# Side-chain replacements in a minibinder against NinB

The starting design was an 83-residue helical minibinder modeled against the NinB protein from Paracoccaceae, with helices 1 and 3 lying across helices, strands and loops of the target.

Target sequence: MARMDAPPKPMAHIFAGRLMPLTAFDAEALGAFPQGTEFTLTANTKRSLPHHRTYWRALDKAVKATGRWQSREALHTALKVKLGRVEPIFDLRGNVIGMKPDSTAFDAMTQQEFRGFFDEAMAALSEAIGYDALAWMEEA

Starting design: NKKEREIKLYKLVILIFSQGYKIIEDSDDKSDRKLKERIAEAKIRLEKNPGKVSIDDIILAQEVIYMIRQRQAKNDKNLLILQ

The two are predicted to dock like this:
């Protein structure tokens, strides 16, 4: 079947000290590129999946406990704004008519970037709700 | 870095408050008067503590933006009526 969209990005892994296609399908995907194609490599260890899940769980608990936000997604947006991850939207007269949160995909952060964001967000959330946003973790 | 983001947010919130206050500074409408007082209190607090924008300050900034946008929509309606 002819491709109608951009081809899927191949994935690779380190094996025996070499960069190798992750699967046979990734090897096939590499074969679809012209000879001499250059790639940028990104390590697929940008952030811990358990760390990411802890963030969203903390937001869920704060939303349920306080009722101050409509959803964890709304709280996430509020936290991005609080942390200064925001740009103004101006009208043609120069008035601010909106605040646009950083649209960078959350999964595009490295683990180090995410750790920094997580620590700042939990501190800001704790200040807003008046108790440690991660207190529920003491049973772990 | 964190300090740069905090300063950026402070400047943005102050700008929003200043623009909103100017729009309603001479209004006698009850809701505008209440909003004006809240802006003045928040602006004084923020100017004494630069870079310390609270979540409550951000919520107020969003309310001010909503007021600015409502004035824009009303003005656009008035222009359409005059044609």
């Amino acid at each position: 079947m002819a491709r109608m969209d951009a081809p899927p990005k191949p994935m690779a892994h380190i094996f025996a000290g070499r960069l190798m296609p992750l699967t046979a399908f990734d090897a096939e995907a590499l074969g679809a590129f012209p000879q001499g194609t250059e790639f940028t490599l990104t390590a697929n260890t940008k952030r811990s999946l358990p760390h990411h899940r802890t963030y969203w769980r903390a937001l869920d608990k704060a939303v349920k406990a306080t009722g101050r936000w409509q959803s964890r997604e709304a709280l996430h947006t509020a936290l991005k704004v609080k942390l200064g991850r925001v740009e103004p939207i101006f009208d043609l007269r120069g008035n601010v008519i909106g605040m646009k949160p950083d649209s960078t995909a959350f999964d595009a952060m490295t683990q180090q970037e995410f750790r920094g964001f997580f620590d700042e967000a939990m501190a800001a959330l704790s200040e807003a709700i008046g108790y440690d946003a991660l207190a529920w973790m003491e049973e772990a | 870095n964190k300090k740069e983001r905090e300063i950026k947010l402070y400047k943005l919130v102050i700008l929003i408050f200043s623009q909103g206050y100017k729009i309603i500074e001479d209004s006698d409408d009850k809701s505008d008067r209440k909003l004006k007082e809240r802006i003045a209190e928040a602006k004084i607090r923020l100017e004494k503590n630069p870079g310390k924008v609270s979540i409550d300050d951000i919520i107020l900034a969003q309310e001010v933006i909503y007021m600015i946008r409502q004035r824009q929509a009303k003005n656009d309606k008035n222009l359409l009526i005059l044609q």

All structures and effects on binding described here were computed, not measured. Each trial was made on, and compared with, the best design so far, called the template.

## 1. Ser54Asn

Binder Ser54, in the loop before helix 3, only grazed target Lys82. Predicted affinity following Ser54Asn was essentially unchanged, and the template was kept. Asparagine brushed target Lys82 and Glu127, probably too lightly to matter.

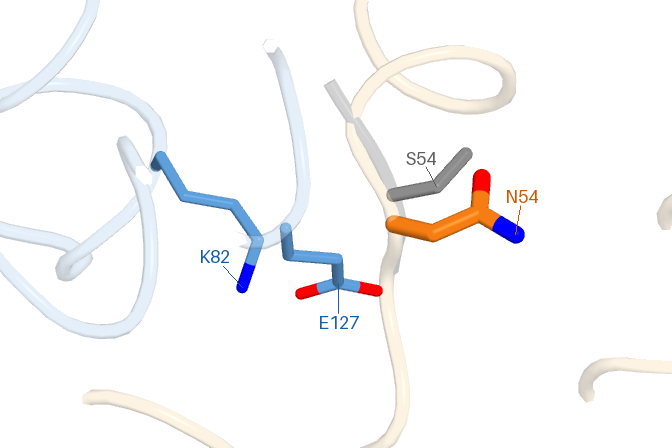
Ser54Asn beside target Lys82 and Glu127, with the old side chain gray, the new one orange and target residues blue. Here and below, any dashes link polar atoms that lie close in one sampled model; a bond that most other predictions lack is treated as absent in the text.

## 2. Ile58Ser

Binder Ile58, in helix 3, rested against target Val81 and Lys82. Put simply, Ile58Ser was predicted to make the binder stick far less tightly, and it was discarded. The variant could not be placed reliably on the target. Small, polar serine presumably could not supply the nonpolar bulk needed against this target helix.

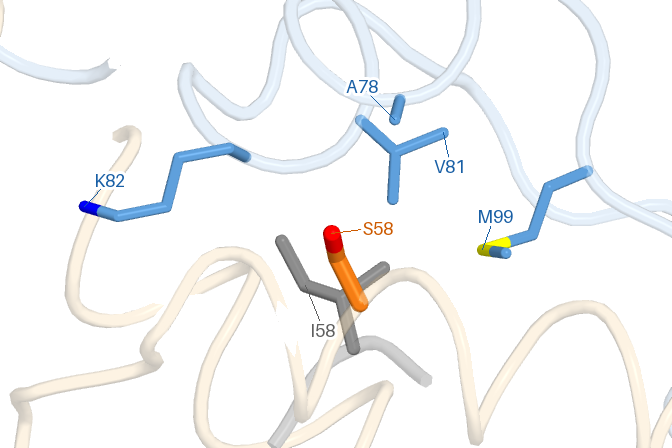
Ile58Ser with target Ala78, Val81, Lys82 and Met99.

## 3. Leu12Ile

Binder Leu12, in helix 1, contacted target Pro88 and Met99. Modeling suggested that the binder retained its affinity upon Leu12Ile, so the template stood. Isoleucine kept both contacts and added target Glu87, while a few contacts elsewhere lapsed. Either isomer appeared to suit this hydrophobic spot.

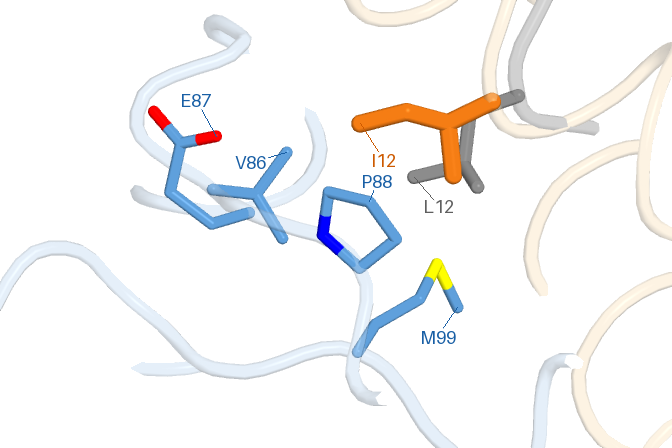
Leu12Ile with target Val86, Glu87, Pro88 and Met99.

## 4. Ile59Phe

Binder Ile59, in helix 3, had no consistent partner on the target. Computed affinity following Ile59Phe was higher, and the variant became the template. The ring reached target Trp69, Ala74, Leu75 and Ala78, and binder Ile55 gained contacts with target Leu75 and Leu79. Although binder Lys8 lost backbone hydrogen bonds, covering this nonpolar patch likely outweighed the cost.

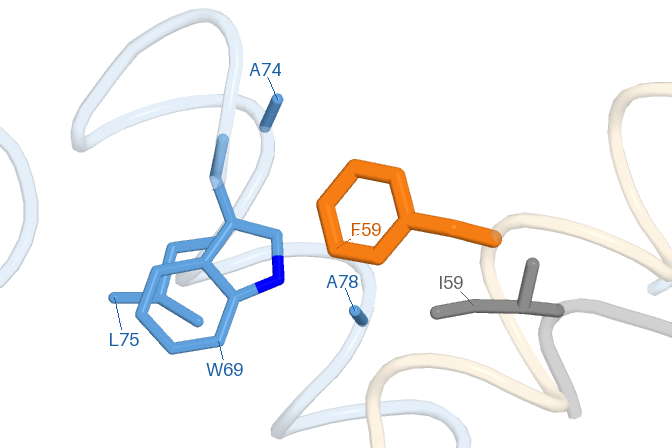
Ile59Phe with target Trp69, Ala74, Leu75 and Ala78.

## 5. Phe59Tyr

Binder Phe59 lay against target Trp69, Ala74, Leu75 and Ala78. Phe59Tyr was expected to make the binder stick less tightly and was not kept. Tyrosine merely skimmed target Arg68 and Trp69, and binder Ile55 lost target Leu75 and Leu79. The patch probably offered neither room nor a hydrogen-bond partner for the added hydroxyl.

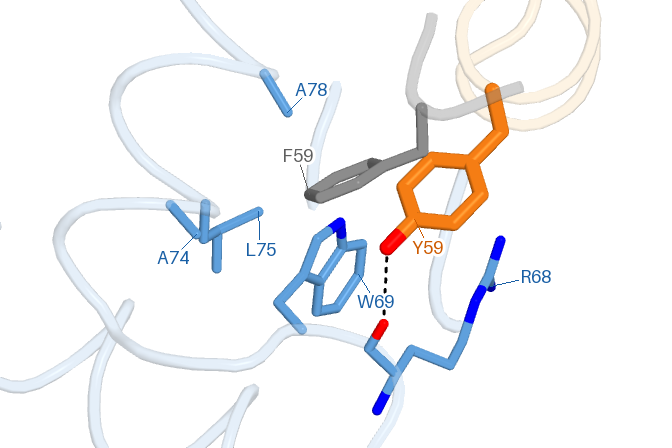
Phe59Tyr with target Arg68, Trp69, Ala74, Leu75 and Ala78.

## 6. Asp56Leu + Gln72Glu

In binder helix 3, Asp56 formed a salt bridge with target Arg68 and a hydrogen bond with Trp69, while Gln72 hydrogen-bonded to target Arg93. Modeling suggested that the binder lost affinity upon Asp56Leu + Gln72Glu, and both were dropped. Leu56 found no lasting partner, and binder Ile55 lost target Trp69, Leu75 and Leu79. Glu72 bonded to target Arg93 and Asn95 but approached the like-charged Asp91. Either replacement could have contributed.

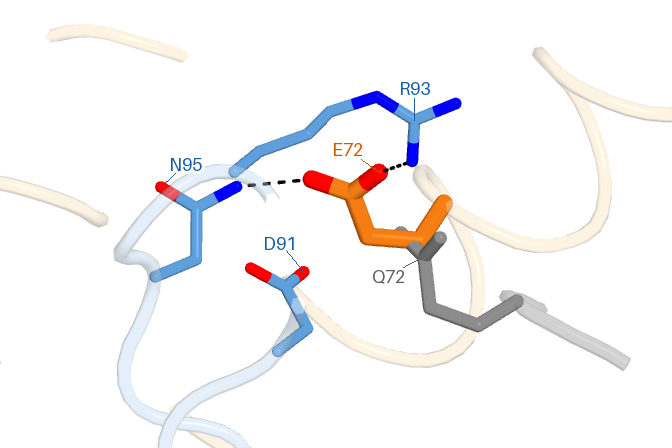
Gln72Glu with target Asp91, Arg93 and Asn95.

## 7. Asp56Asn

Binder Asp56, the partner of target Arg68 and Trp69, was replaced alone. Predicted affinity following Asp56Asn was lower, leaving the template in place. Asparagine held neither partner, and binder Ile55 again lost target Trp69, Leu75 and Leu79. Since asparagine is similar in size but neutral, the negative charge probably helped seat this end of helix 3.

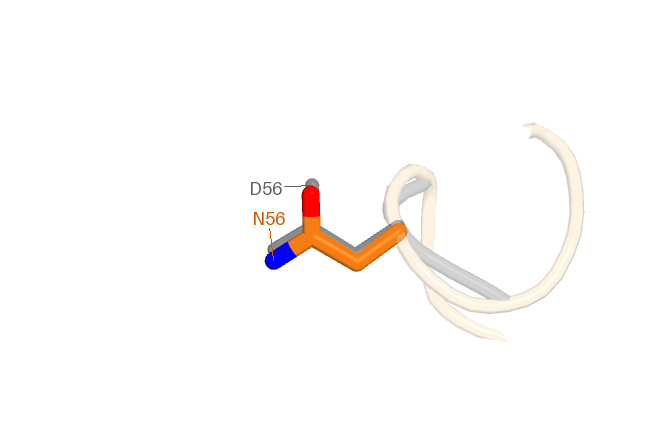
Asp56Asn, with the old binder laid onto the new pose and no target residue near enough to draw.

## 8. Ile65Leu

Binder Ile65, in helix 3, lay along target Val96, Ile97, Gly98 and Met99. Put simply, Ile65Leu made the modeled binder stick more tightly, and it was carried forward. Leucine touched the same residues, so the contacts did not explain the gain. A better shape match, or leucine's greater preference for helices, may have helped.

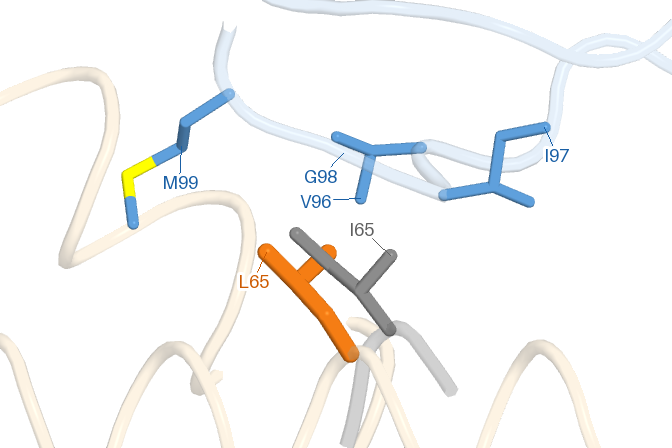
Ile65Leu with target Val96, Ile97, Gly98 and Met99.

## 9. Ala61Val + Leu65Val

In binder helix 3, Ala61 just reached target Met99, and Leu65 spanned target Val96 through Met99. Modeling suggested a large loss of affinity upon Ala61Val + Leu65Val, and the pair was rejected. Val61 met target Met99, but Val65 retained only Gly98. Shorter reach at position 65 was a plausible cause, though crowding at 61 could not be excluded.

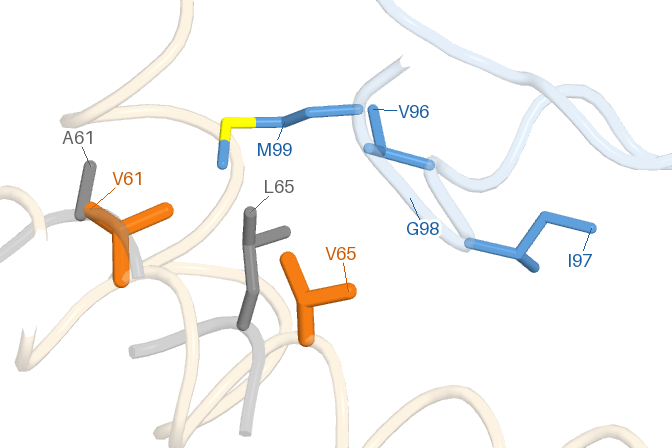
Leu65Val and Ala61Val with target Val96, Ile97, Gly98 and Met99.

## 10. Gln62Leu

Binder Gln62, in helix 3, made glancing contact with target Met99. Computed affinity following Gln62Leu was about the same, and the template was retained. Leucine settled against target Met99 but perhaps added little, as other binder residues already covered that methionine.

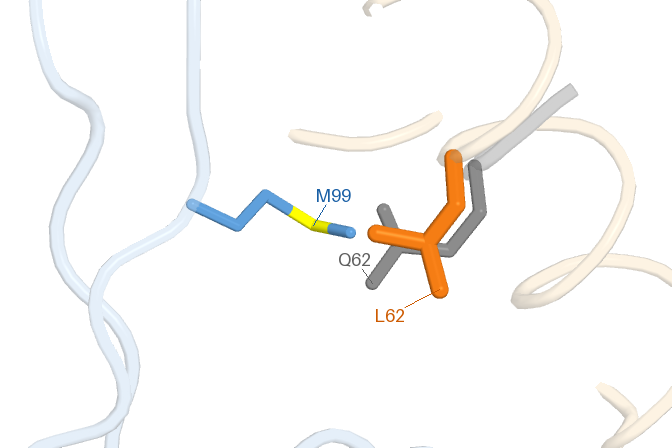
Gln62Leu with target Met99.

## 11. Gln72Asp

In the current template, binder Gln72 only brushed target Asp91 and Asn95. Gln72Asp was predicted to leave the binder sticking much as before and was not adopted. Aspartate sat near the like-charged target Asp91, a repulsion that solvent may have softened at this edge of the interface.

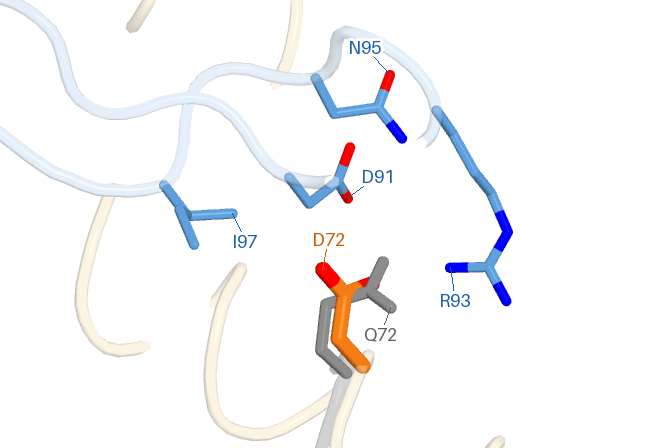
Gln72Asp with target Asp91, Arg93, Asn95 and Ile97.

## 12. Leu9Ala + Gln72Leu

Binder Leu9, in helix 1, contacted target Val81 and Lys82, while Gln72 skimmed target Asp91 and Asn95. Modeling suggested that the binder gained affinity upon Leu9Ala + Gln72Leu, and both entered the template. Ala9 kept only target Lys82, and Leu72 leaned on target Asn95. Binder Lys2, Lys8 and Val53 gained contacts with target Glu120, Val86 and Lys82, respectively. The helices may have settled more snugly, but neither replacement could be credited alone.

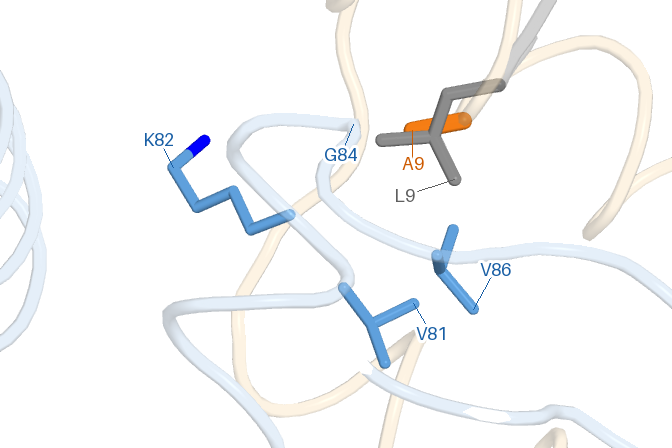
Leu9Ala with target Val81, Lys82, Gly84 and Val86.

## 13. Ile55Glu

Binder Ile55, in helix 3, nestled among target Trp69, Leu75, Leu79 and Ala128. Predicted affinity following Ile55Glu was far lower, and the replacement was discarded. Glutamate only grazed target Arg68, Lys82 and Ala128, and binder Asp56 lost its salt bridge. The hydrophobic pocket likely could not accommodate a charge, despite the basic residues nearby.

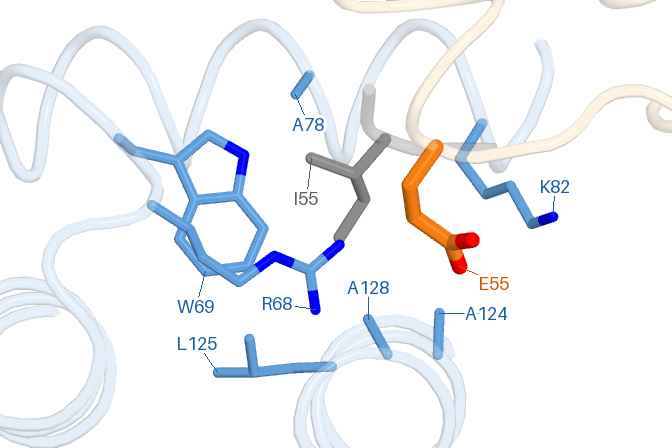
Ile55Glu with target Arg68, Trp69, Ala78, Lys82, Ala124, Leu125 and Ala128.

## 14. Arg69Tyr

Binder Arg69, in helix 3, lay against target Ile97 and hydrogen-bonded to its backbone. Put simply, Arg69Tyr made the modeled binder stick less tightly, so arginine stayed. Tyrosine scarcely reached target Ile97, its rigid ring apparently unable to mimic a long, flexible hydrogen-bond donor.

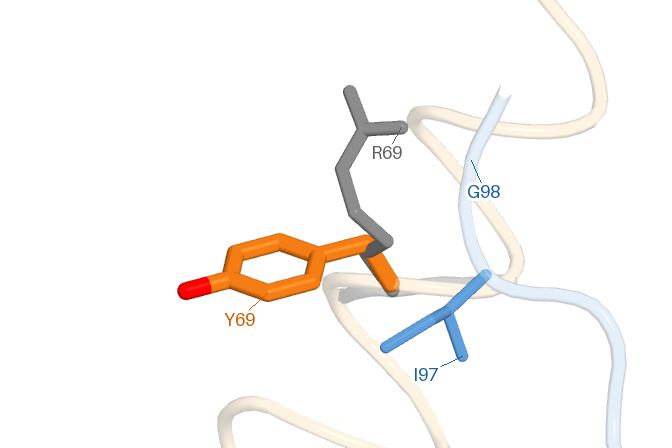
Arg69Tyr with target Ile97 and Gly98.

## 15. Arg69Glu

Binder Arg69, the partner of target Ile97, was next reversed in charge. Modeling suggested that the binder lost affinity upon Arg69Glu, and the template stood. Glutamate made no persistent contact. It is shorter and cannot donate a hydrogen bond to a backbone carbonyl, which probably accounted for the loss.

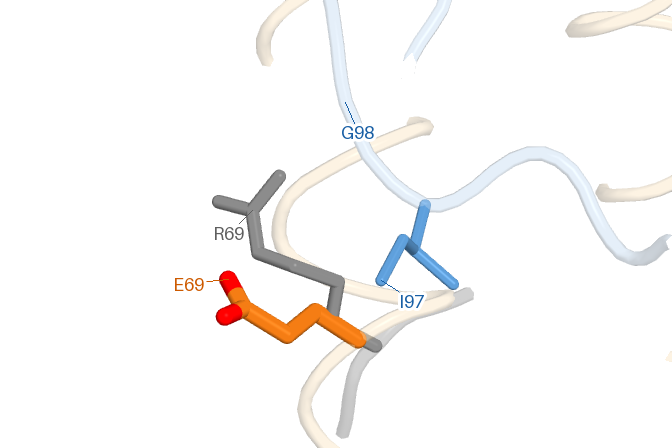
Arg69Glu with target Ile97 and Gly98.

## 16. Gln19Leu + Phe59Ile

Binder Gln19, in helix 1, touched target Asn95 and Val96 and hydrogen-bonded to the latter's backbone, while Phe59 covered target Trp69, Ala74 and Ala78. Computed affinity following Gln19Leu + Phe59Ile was lower, and neither was kept. Leu19 retained both neighbors without the hydrogen bond, and Ile59 lost target Ala74. Trial 4 suggested that removing the ring was costly, but the share due to Leu19 was unresolved.

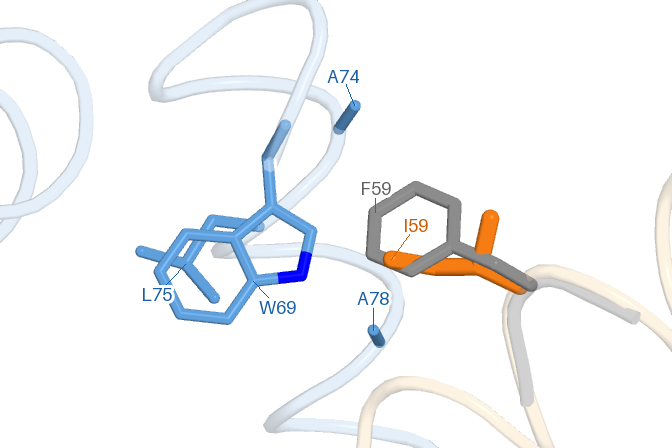
Phe59Ile with target Trp69, Ala74, Leu75 and Ala78.

## 17. Arg5Leu + Ile16Val

In binder helix 1, Arg5 formed a salt bridge with target Glu120, hydrogen-bonded to the Leu83 backbone and touched Gly84, close to the like-charged Arg85. Binder Ile16 contacted target Val96 and Met99. Arg5Leu + Ile16Val was expected to make the binder stick less tightly and was set aside. Leu5 kept only target Gly84, and Val16 only Val96. Binder Lys2 formed a salt bridge with target Glu120, apparently without offsetting the combined losses.

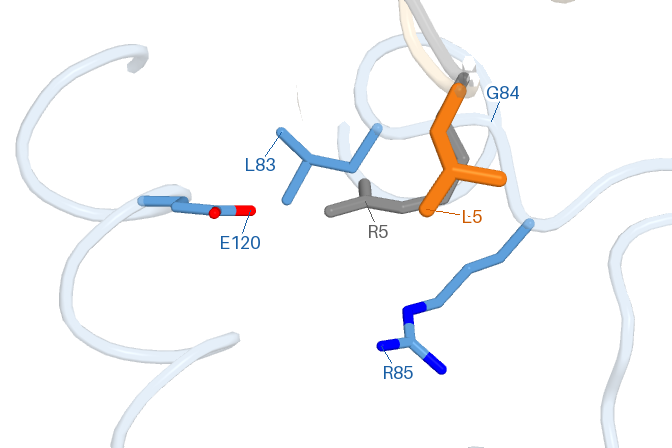
Arg5Leu with target Leu83, Gly84, Arg85 and Glu120.

## 18. Arg5Ala + Leu72Phe

Binder Arg5 bonded to target Leu83 and Glu120, and binder Leu72 rested on target Asn95. Modeling suggested that the binder lost affinity upon Arg5Ala + Leu72Phe, and the template was kept. Ala5 only skimmed target Lys82, Leu83 and Gly84, whereas Phe72 added target Ile97. The loss of arginine's polar bonds, shared with trial 17, was a likely cause but was never tested alone.

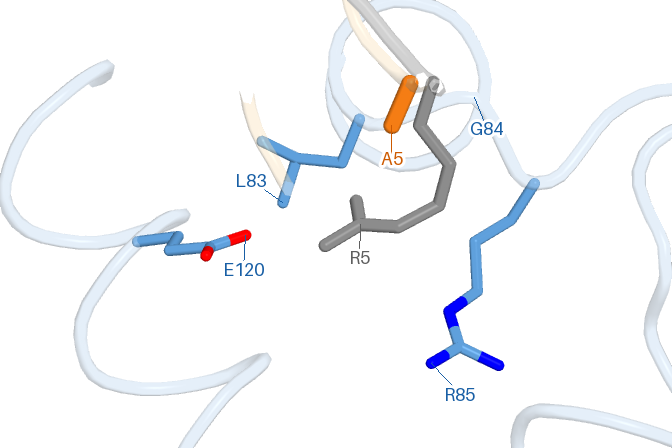
Arg5Ala with target Leu83, Gly84, Arg85 and Glu120.

## 19. Lys8Gly + Gln19Gly

In binder helix 1, Lys8 formed a salt bridge with target Glu87 and a hydrogen bond to the Val86 backbone, while Gln19 engaged target Asn95 and Val96. Predicted affinity following Lys8Gly + Gln19Gly was far lower, and the pair was rejected. Neither glycine maintained a target contact. Lost polar bonds and glycine's tendency to destabilize helices may both have contributed.

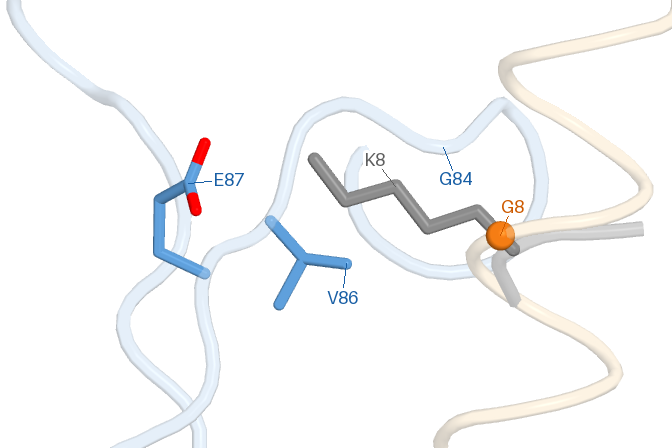
Lys8Gly with target Gly84, Val86 and Glu87.

## The resulting design

The best design, from trial 12, carried Leu9Ala + Ile59Phe + Ile65Leu + Gln72Leu. It was predicted to bind far better than the starting design, with a confidently modeled interface.

Final sequence: NKKEREIKAYKLVILIFSQGYKIIEDSDDKSDRKLKERIAEAKIRLEKNPGKVSIDDIFLAQEVLYMIRQRLAKNDKNLLILQ

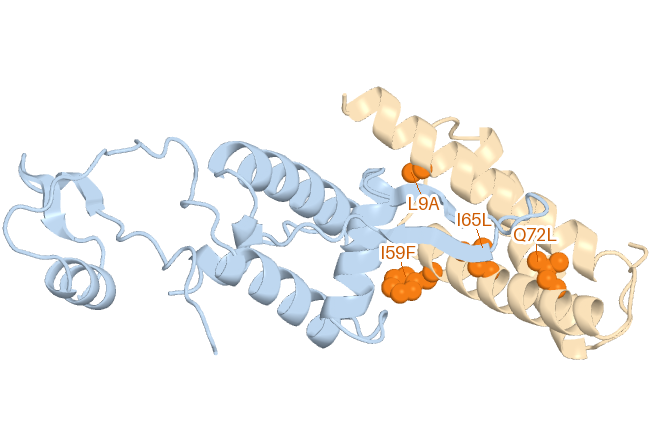
The final complex, with the target pale blue, the binder pale orange and side chains differing from the start as orange spheres.

## What the predictions favored against NinB

The predictions favored a hydrophobic face on binder helix 3: Ile55 among target Trp69, Leu75, Leu79 and Ala128; Ile58 against target Val81 and Lys82; Phe59 over target Trp69, Ala74 and Ala78; and Leu65 along target Val96 through Met99. Around this face, they favored binder Asp56 opposite target Arg68 and binder Arg69 at the target Ile97 backbone.

On binder helix 1, Leu12, Leu15 and Ile16 supplied nonpolar contacts. Arg5, Lys8 and Gln19 bonded to the target backbone, the two basic residues also pairing with target Glu120 and Glu87, although their value rested on paired replacements. Ala9 and Leu72 were likewise favored only together. Binder positions 12, 54, 62 and 72 tolerated the single replacements tried.

The predictions argued against a charge at binder position 55, a small polar residue at 58, a ring hydroxyl at 59, neutralizing Asp56, and tyrosine or glutamate at 69. They also disfavored valines together at 61 and 65, and glycines together at 8 and 19.